Exposed hydrophobic side chains lay among charged ones at this site, so a binder had to cover greasy patches without stranding the charges beside them. The target was phage tail assembly chaperone G from Enterococcus, or possibly one domain of it. All structures and outcomes here were predicted by a model, and none was verified by experiment.

Target sequence: MLKEENGELRLEITGKNNKPKIYIQRKVPLRKAIEYTDGVIALHEDAKKAGLPGTNERDLLDYQVRFIANLFDDDDVTAELLYENLDTNERKFIEDIIIYRVLGNLREESDQSEFPK

Starting binder: SERRLAFALDVYSEIEELAKGYPEIREKVRRVREFLERNPEAFGRNAFNFIFYAQRFVFRLRRLAGGDPNAAETLNGAEYDIARLSKMVDESQ

Predicted structure:
């Protein structure tokens, strides 16, 4: 199961011999927000080079899941492993990781009182 | 600076149109766009906050659209435009 707890991203699976195995991602480097953005741009531009109007929803989701797997910096954590351990509301959870954990690193501190959320 | 703000307003206008079937979200998007129009200097101080909110709006709309391919195509266009705005802001720093 993939979850966020105490500021950490955690992937808990049943390992070999039915023993739990836990992968932990504690800190997202600031530059990851830019890397995500570059990947989104590349994904859309590659689709346009192939004659499509832009990327599709499946390819975007696959990119997002792969990006999150790579955040663990552990070769054992793959997109396939994440797909096997996601719950029914996986789209919302994947997007919440991207928005709050990755892109949120770029937010300025003094924004809360200036406009509605 | 002026170019980045103009593009940000275009992005918010785009999202506002995409939200026309979802009145509560559309109203929130409109309020942010109008705030930027009245307070252009706020973008200079808080550019990534406005980008963050735009991305969050697009994700919410994507979830509500439920995989409709016509909606997905236009939402993907908005996501691309947000990414380009983010790069424009990042390169100015």
């Amino acid at each position: 199961m993939l979850k966020e707890e105490n500021g950490e991203l955690r992937l808990e699976i049943t390992g070999k011999n039915n023993k739990p195995k836990i992968y932990i991602q504690r800190k997202v480097p600031l530059r990851k927000a830019i890397e995500y953005t570059d990947g989104v741009i590349a994904l859309h531009e590659d689709a346009k080079k192939a004659g499509l109007p832009g990327t599709n929803e499946r390819d975007l989701l696959d990119y997002q899941v792969r990006f999150i797997a790579n955040l663990f910096d552990d070769d054992d954590v793959t997109a396939e492993l994440l797909y096997e351990n996601l719950d029914t509301n996986e789209r919302k959870f994947i997007e919440d990781i991207i928005i709050y954990r990755v892109l949120g690193n770029l937010r300025e501190e003094s924004d809360q009182s200036e406009f509605p959320k | 600076s002026e170019r980045r703000l103009a593009f940000a307003l275009d992005v918010y206008s785009e999202i506002e149109e995409l939200a026309k079937g979802y009145p509560e979200i559309r109203e929130k998007v409109r309020r942010v766009r109008e705030f930027l129009e009245r307070n252009p200097e706020a973008f200079g101080r808080n550019a990534f906050n406005f980008i963050f909110y735009a991305q969050r709006f697009v994700f919410r709309l994507r979830r509500l659209a439920g995989g409709d391919p016509n909606a997905a195509e236009t939402l993907n266009g908005a996501e691309y435009d947000i990414a380009r705005l983010s790069k424009m802001v990042d390169e100015s720093q």

The binder met the target mainly through its fourth and fifth helices. Each step mutated the parent, meaning the best binder so far, and was judged against it.

My read on step 1, Glu73 to Gln, Ser86 to Gln and Lys87 to Arg, was a large predicted loss in affinity. Glu73 had rested on target Pro53, Ser86 had grazed target Thr37, and Lys87 had paired with target Asp38. The variant could not be placed reliably, leaving the cause unclear.

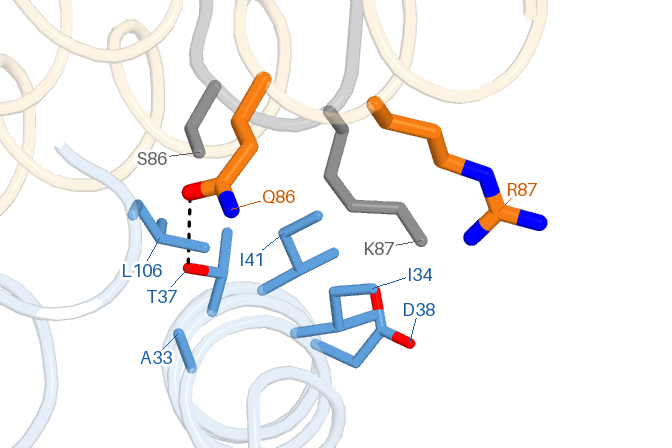
Lys87 to Arg and Ser86 to Gln near target Thr37 and Asp38, with old side chains gray, new ones orange and target residues blue. In every panel, a dashed line is a polar contact in that particular model; the text follows the consensus of the predictions, so the two can differ.

The short version for step 2, Asn49 to Thr, Glu73 to Leu and Lys87 to Arg: much worse predicted binding. Asn49 had hydrogen-bonded to target Glu108, but no dependable complex emerged to show what replaced that link. The starting design remained the parent.

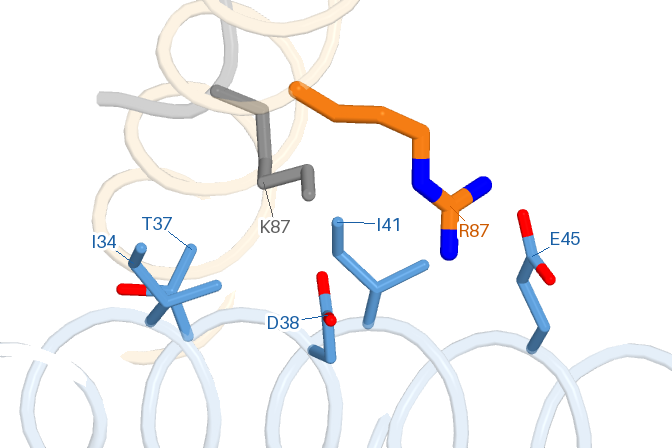
Lys87 to Arg near target Asp38 and Ile41.

In step 3, predicted affinity for the variant with Asn49 to Asp and Glu73 to Gln went up. Asp49 traded the hydrogen bonds to target Glu108 for a salt bridge with target Arg107, while Gln73 only brushed the target's Pro53 loop. The new charge pair was the likelier cause, though neither mutation was tested alone. Both were kept.

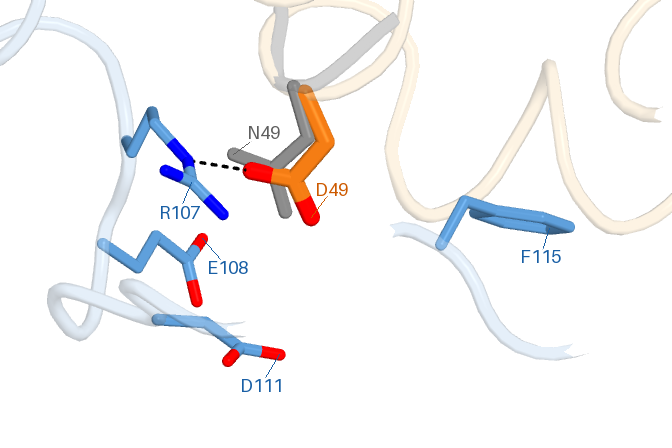
Asn49 to Asp near target Arg107 and Glu108.

The step 4 binder, with Phe50 to Tyr, Ser86 to Thr and Lys87 to Arg, was predicted to outbind the parent. Thr86, with its extra methyl group, settled against target Thr37, Tyr50 skimmed target Phe115, and Arg87 preserved the bridge to target Asp38. Closer packing may have helped, and all three were carried forward.

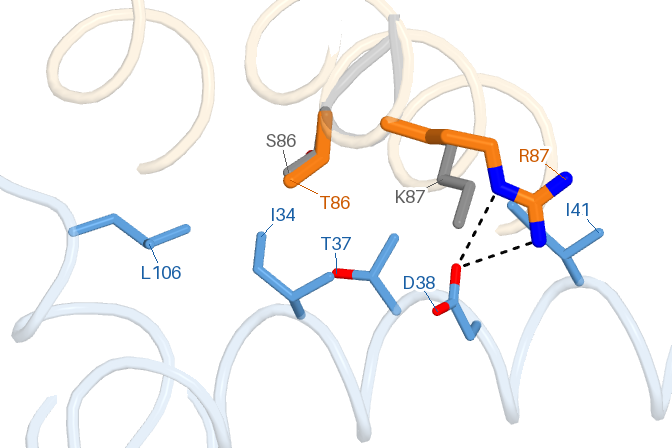
Lys87 to Arg and Ser86 to Thr near target Thr37, Asp38 and Ile41.

As a result of Phe59 to Ile, Tyr80 to Phe and Asp90 to Asn in step 5, modelled affinity decreased sharply. Phe59 had covered target Ile98 and Ile99, Tyr80 had hydrogen-bonded to target Glu45, and Asp90 had touched target Ile34. Removing a ring and a hydroxyl plausibly hurt, but there was no trustworthy structure to check.

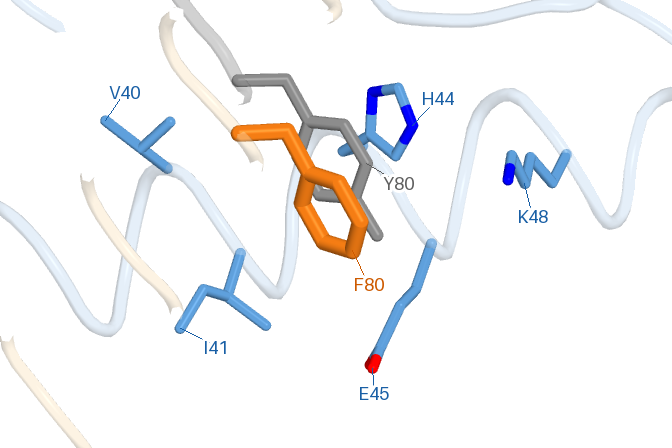
Tyr80 to Phe near target Ile41, His44 and Glu45.

I read step 6, Arg38 to Glu, Arg87 back to Lys and Asp90 to Phe, as a predicted gain in affinity. Phe90 gave target Ile34 a nonpolar neighbour in place of a carboxylate, presumably a better match. Lys87 held the bridge to target Asp38, and Glu38 made no lasting contact. The three entered the parent together, their contributions unseparated.

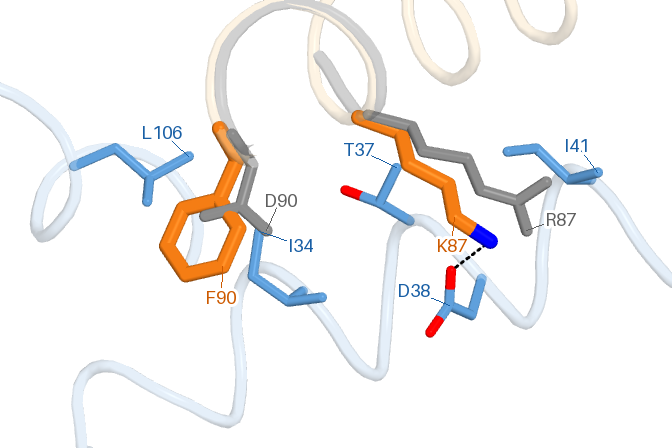
Arg87 to Lys and Asp90 to Phe near target Ile34 and Asp38.

In short, step 7, Phe48 to Tyr, Phe59 to Tyr and Arg62 to Lys, gave far worse computed binding. Tyr48 let go of target Leu106, Tyr59 hydrogen-bonded to target Asp96, and Lys62 paired with target Glu57 instead of Glu95. The binder shifted and Asp49 lost target Arg107, so the new polar contacts apparently did not repay those broken.

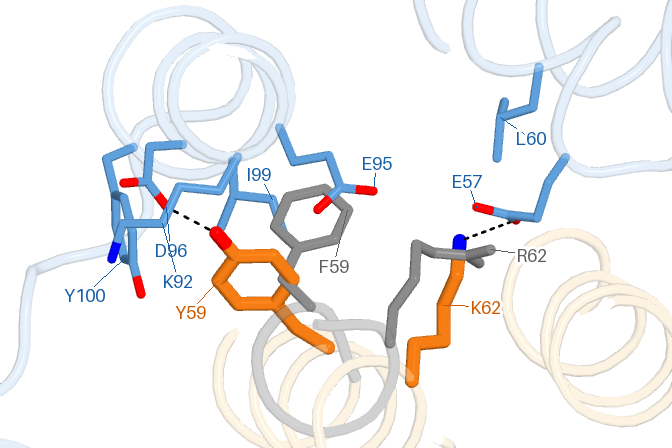
Phe59 to Tyr and Arg62 to Lys near target Glu57, Glu95 and Asp96.

Predicted affinity with Ala6 to Lys and Glu79 to Leu, step 8, stayed about the same. Position 6 had no stable target contact either way, and Leu79 only grazed target Leu60, where Glu79 had packed. The acid seemed dispensable, but neither mutation was kept.

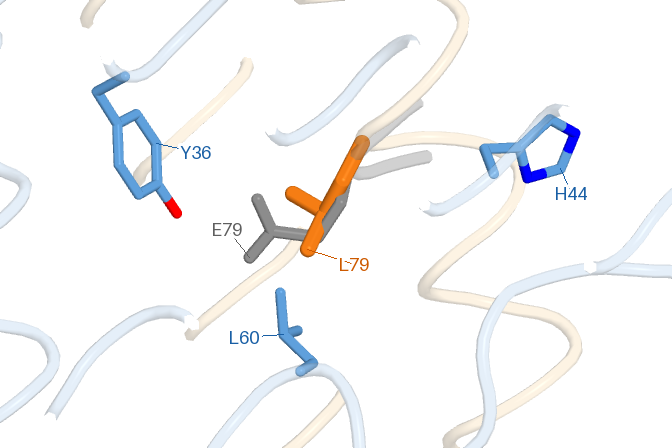
Glu79 to Leu near target Tyr36, His44 and Leu60.

The step 9 binder, with Phe59 to Tyr, Glu79 to Leu and Phe90 to Leu, roughly matched the parent in predicted affinity. Tyr59 lost target Ile98 but hydrogen-bonded to target Gln64, and both leucines touched the target only lightly. Gains and losses may have cancelled, and the parent stood.

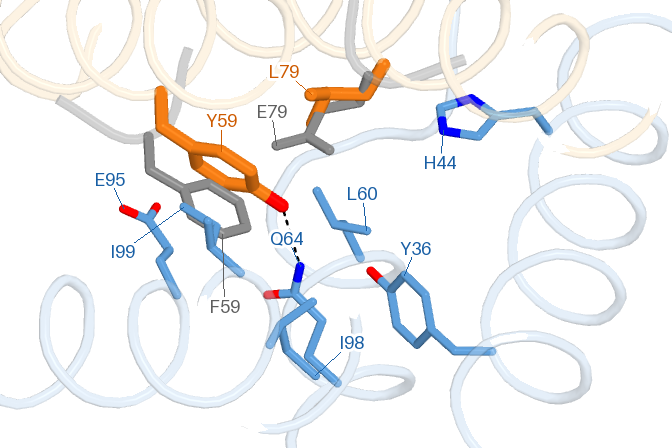
Phe59 to Tyr and Glu79 to Leu near target Leu60, Gln64 and Ile99.

With Leu9 to Arg, Phe59 to Tyr and Gly66 to Ala in step 10, expected affinity fell steeply. The contacts did not explain it: Tyr59 sat as in step 9, and neither other position engaged the target. A charge replacing leucine in the first helix might have disturbed the binder's own fold.

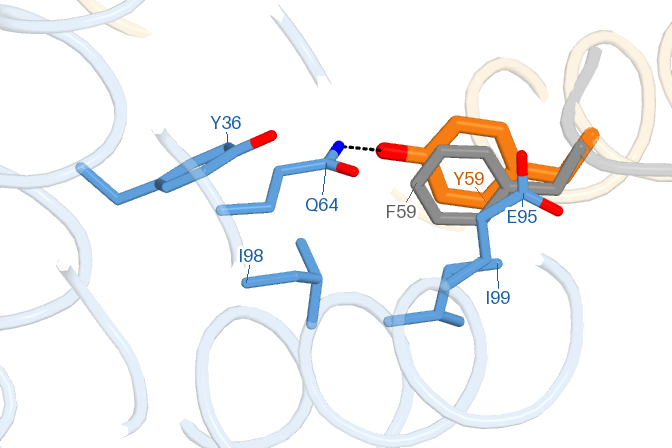
Phe59 to Tyr near target Gln64, Glu95 and Ile99.

My read on step 11, Phe52 to Ile and Ala83 to Arg, was a large loss in modelled affinity. Phe52 had spanned target Ile99, Tyr100, Gly104 and Arg107, whereas Ile52 reached only target Leu103. Arg83 added contacts, including a hydrogen bond to target Thr37, but put a bulky charge against target Val40 and Ile41. Either mutation could have been responsible.

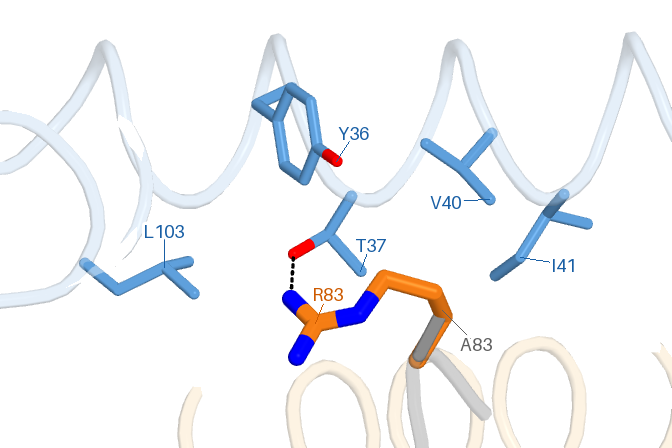
Ala83 to Arg near target Thr37, Val40 and Ile41.

The short version for step 12, Phe35 to Val, Ala42 to Thr and Asn76 to Ser: no real change in predicted binding. Position 35 swapped target Phe115 for Pro116, and position 42 lost a faint contact. Ser76 still hydrogen-bonded to the backbone of target Thr55, though not Asn56, suggesting that a smaller polar group sufficed. None was retained.

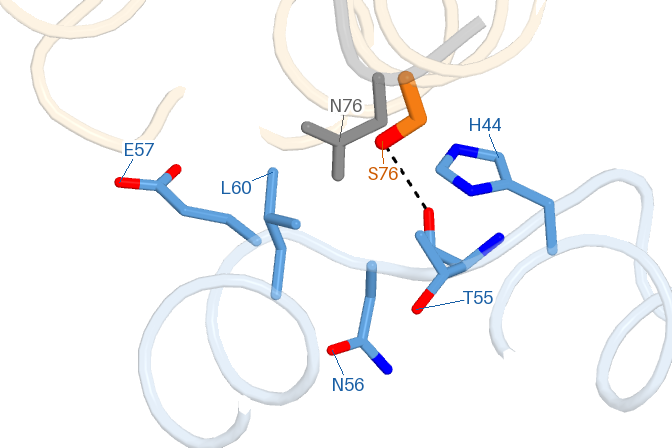
Asn76 to Ser near target Thr55 and Asn56.

In step 13, predicted affinity for the variant with Asp49 to Leu and Phe90 to Lys went far down. Leu49 still lay against target Arg107 but could form neither the salt bridge nor the hydrogen bond to target Ser110. Lys90 brought a charge to target Ile34. Both contacts survived, with apparently ill-suited chemistry.

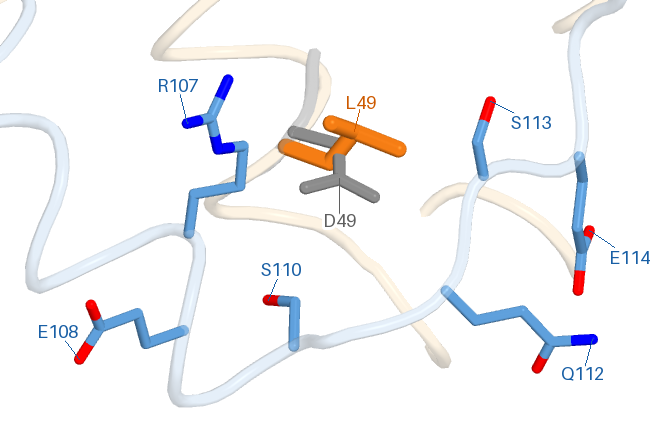
Asp49 to Leu near target Arg107 and Ser110.

The step 14 binder, with Arg31 to Gln and Phe52 to Tyr, was predicted to underperform the parent badly. Gln31 lost target Phe115, while Tyr52 kept the ring's contacts and added a hydrogen bond to target Gln112. This hardly explained so large a drop, though the lost packing or the cost of desolvating a hydroxyl may have contributed.

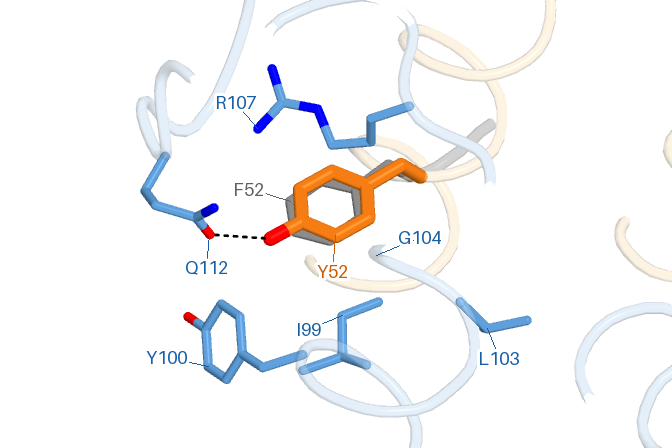
Phe52 to Tyr near target Ile99, Tyr100 and Gln112.

As a result of Phe35 to Tyr, Arg62 to Ala and Arg84 to Leu in step 15, computed affinity decreased greatly. Tyr35 left target Phe115, Ala62 could not pair with target Glu95, and Leu84 left target Ile41. The binder docked differently, perhaps because several supports went at once.

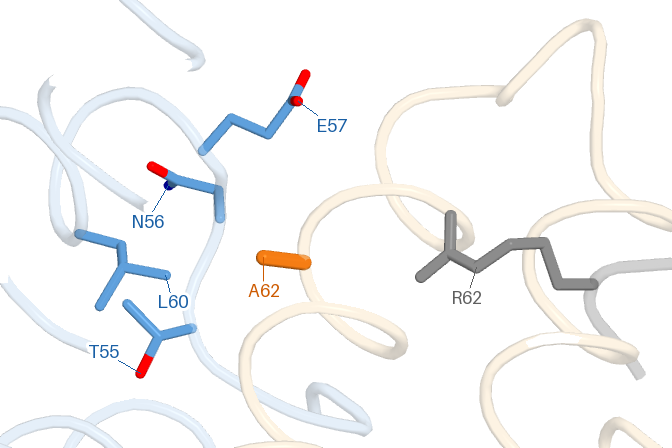
Arg62 to Ala near target Glu57 and Leu60, with the old binder overlaid on the new pose.

I read step 16, Asp49 to Asn, Phe59 to Arg and Arg84 to Trp, as a predicted loss in affinity. In a rearranged complex, Asn49 lacked the bridge to target Arg107 and Trp84 lost target Ile41. Arg59 paired with target Glu57 and Glu95, but abandoned target Ile98 and Ile99 and approached the like charge of target Arg91, seemingly a poor trade.

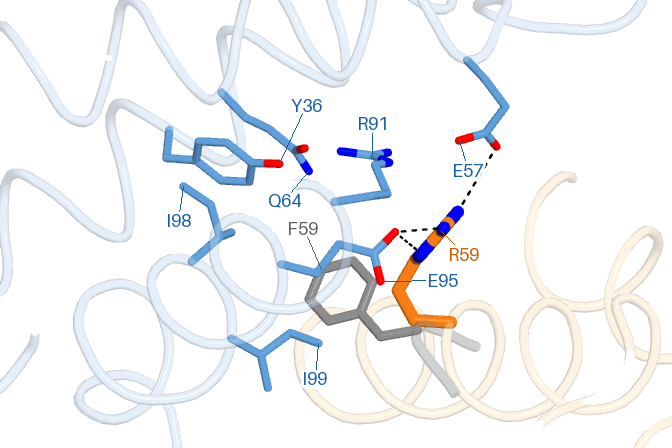
Phe59 to Arg near target Glu57, Arg91 and Glu95.

In short, step 17, Gly66 to Ala and Lys87 to Arg, left predicted binding about unchanged, and the parent stayed. Ala66 remained off the interface, and arginine paired with target Asp38 as lysine had. Tolerance of Ala66 made Arg9 the stronger suspect in step 10.

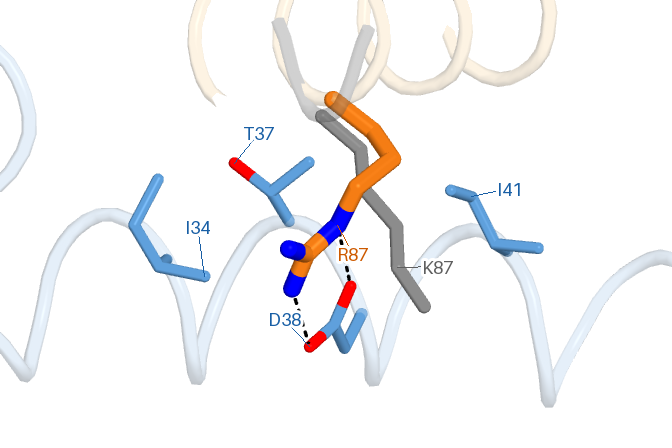
Lys87 to Arg near target Thr37, Asp38 and Ile41.

Predicted affinity with Phe59 to Tyr, Arg62 to Lys and Tyr80 to Ser, step 18, went down. Ser80 kept target His44 but lost Ile41 and Glu45. As in step 7, Tyr59 found target Asp96, Lys62 reached target Glu57, and Asp49 lost its bridge as the binder slid. The repetition suggested that Tyr59 and Lys62 together encouraged the shift.

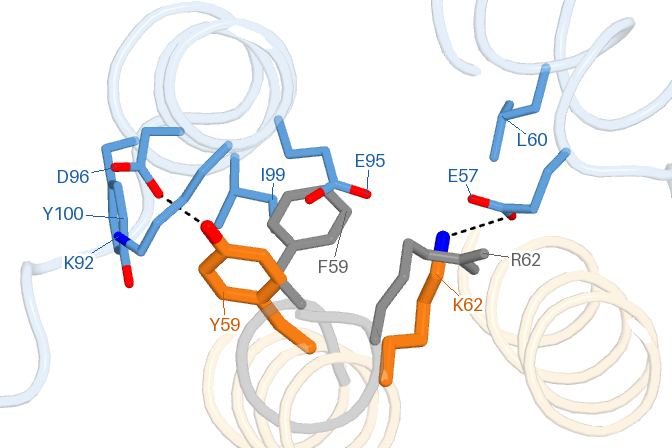
Phe59 to Tyr and Arg62 to Lys near target Glu57, Glu95 and Asp96.

The step 19 binder, with Phe59 to Trp, Tyr80 to Glu and Phe90 to Glu, was predicted to fall far short of the parent. Its placement was too uncertain to interpret. In the parent's arrangement, Glu80 would have faced the like charge of target Glu45, and Glu90 the nonpolar target Ile34.

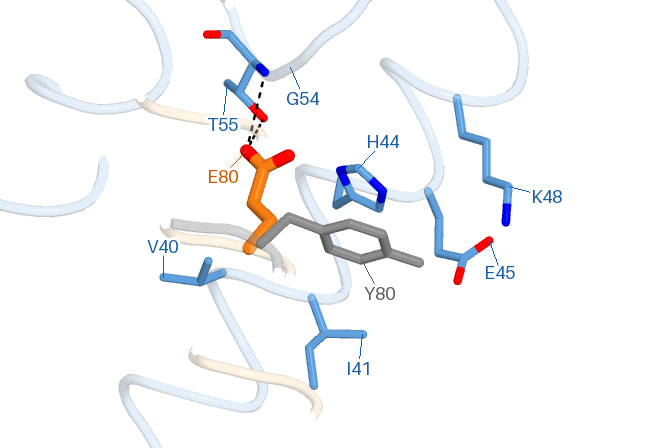
Tyr80 to Glu near target Ile41, His44 and Glu45.

The best design overall came from step 6, with a confidently modelled interface and far better predicted binding than the start. It carried Arg38 to Glu, Asn49 to Asp, Phe50 to Tyr, Glu73 to Gln, Ser86 to Thr and Asp90 to Phe.

Final binder: SERRLAFALDVYSEIEELAKGYPEIREKVRRVREFLEENPEAFGRNAFDYIFYAQRFVFRLRRLAGGDPNAAQTLNGAEYDIARLTKMVFESQ

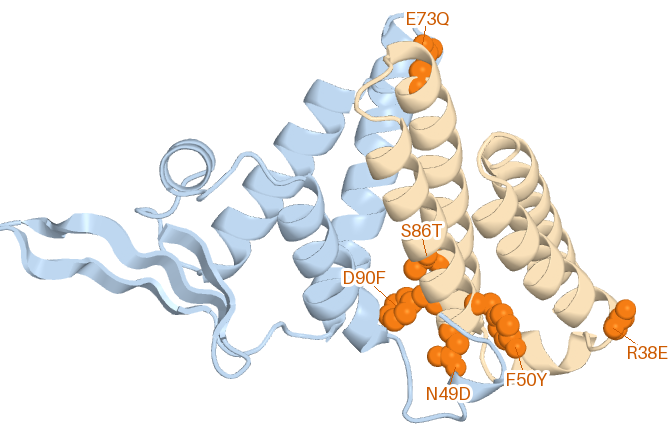
The final complex, with the target pale blue, the binder pale orange and side chains that differ from the start as orange spheres.

Because mutations always came in groups, preferences at single positions remained inferences. On the binder's fourth helix, the predictions favored aspartate at 49 for target Arg107, phenylalanine at 52 and an aromatic ring at 59 over the patch around target Ile99, and arginine at 62 for target Glu95. On the fifth, they favored tyrosine at 80 for target Ile41 and Glu45, a small residue at 83, threonine at 86, lysine or arginine at 87 for target Asp38, and a hydrophobic residue at 90 for target Ile34. Binder positions 76 and 79 allowed some latitude. The predictions disfavored charges against the hydrophobic patches, Tyr59 combined with Lys62, and new polar contacts bought at the expense of aromatic packing or the Asp49 salt bridge.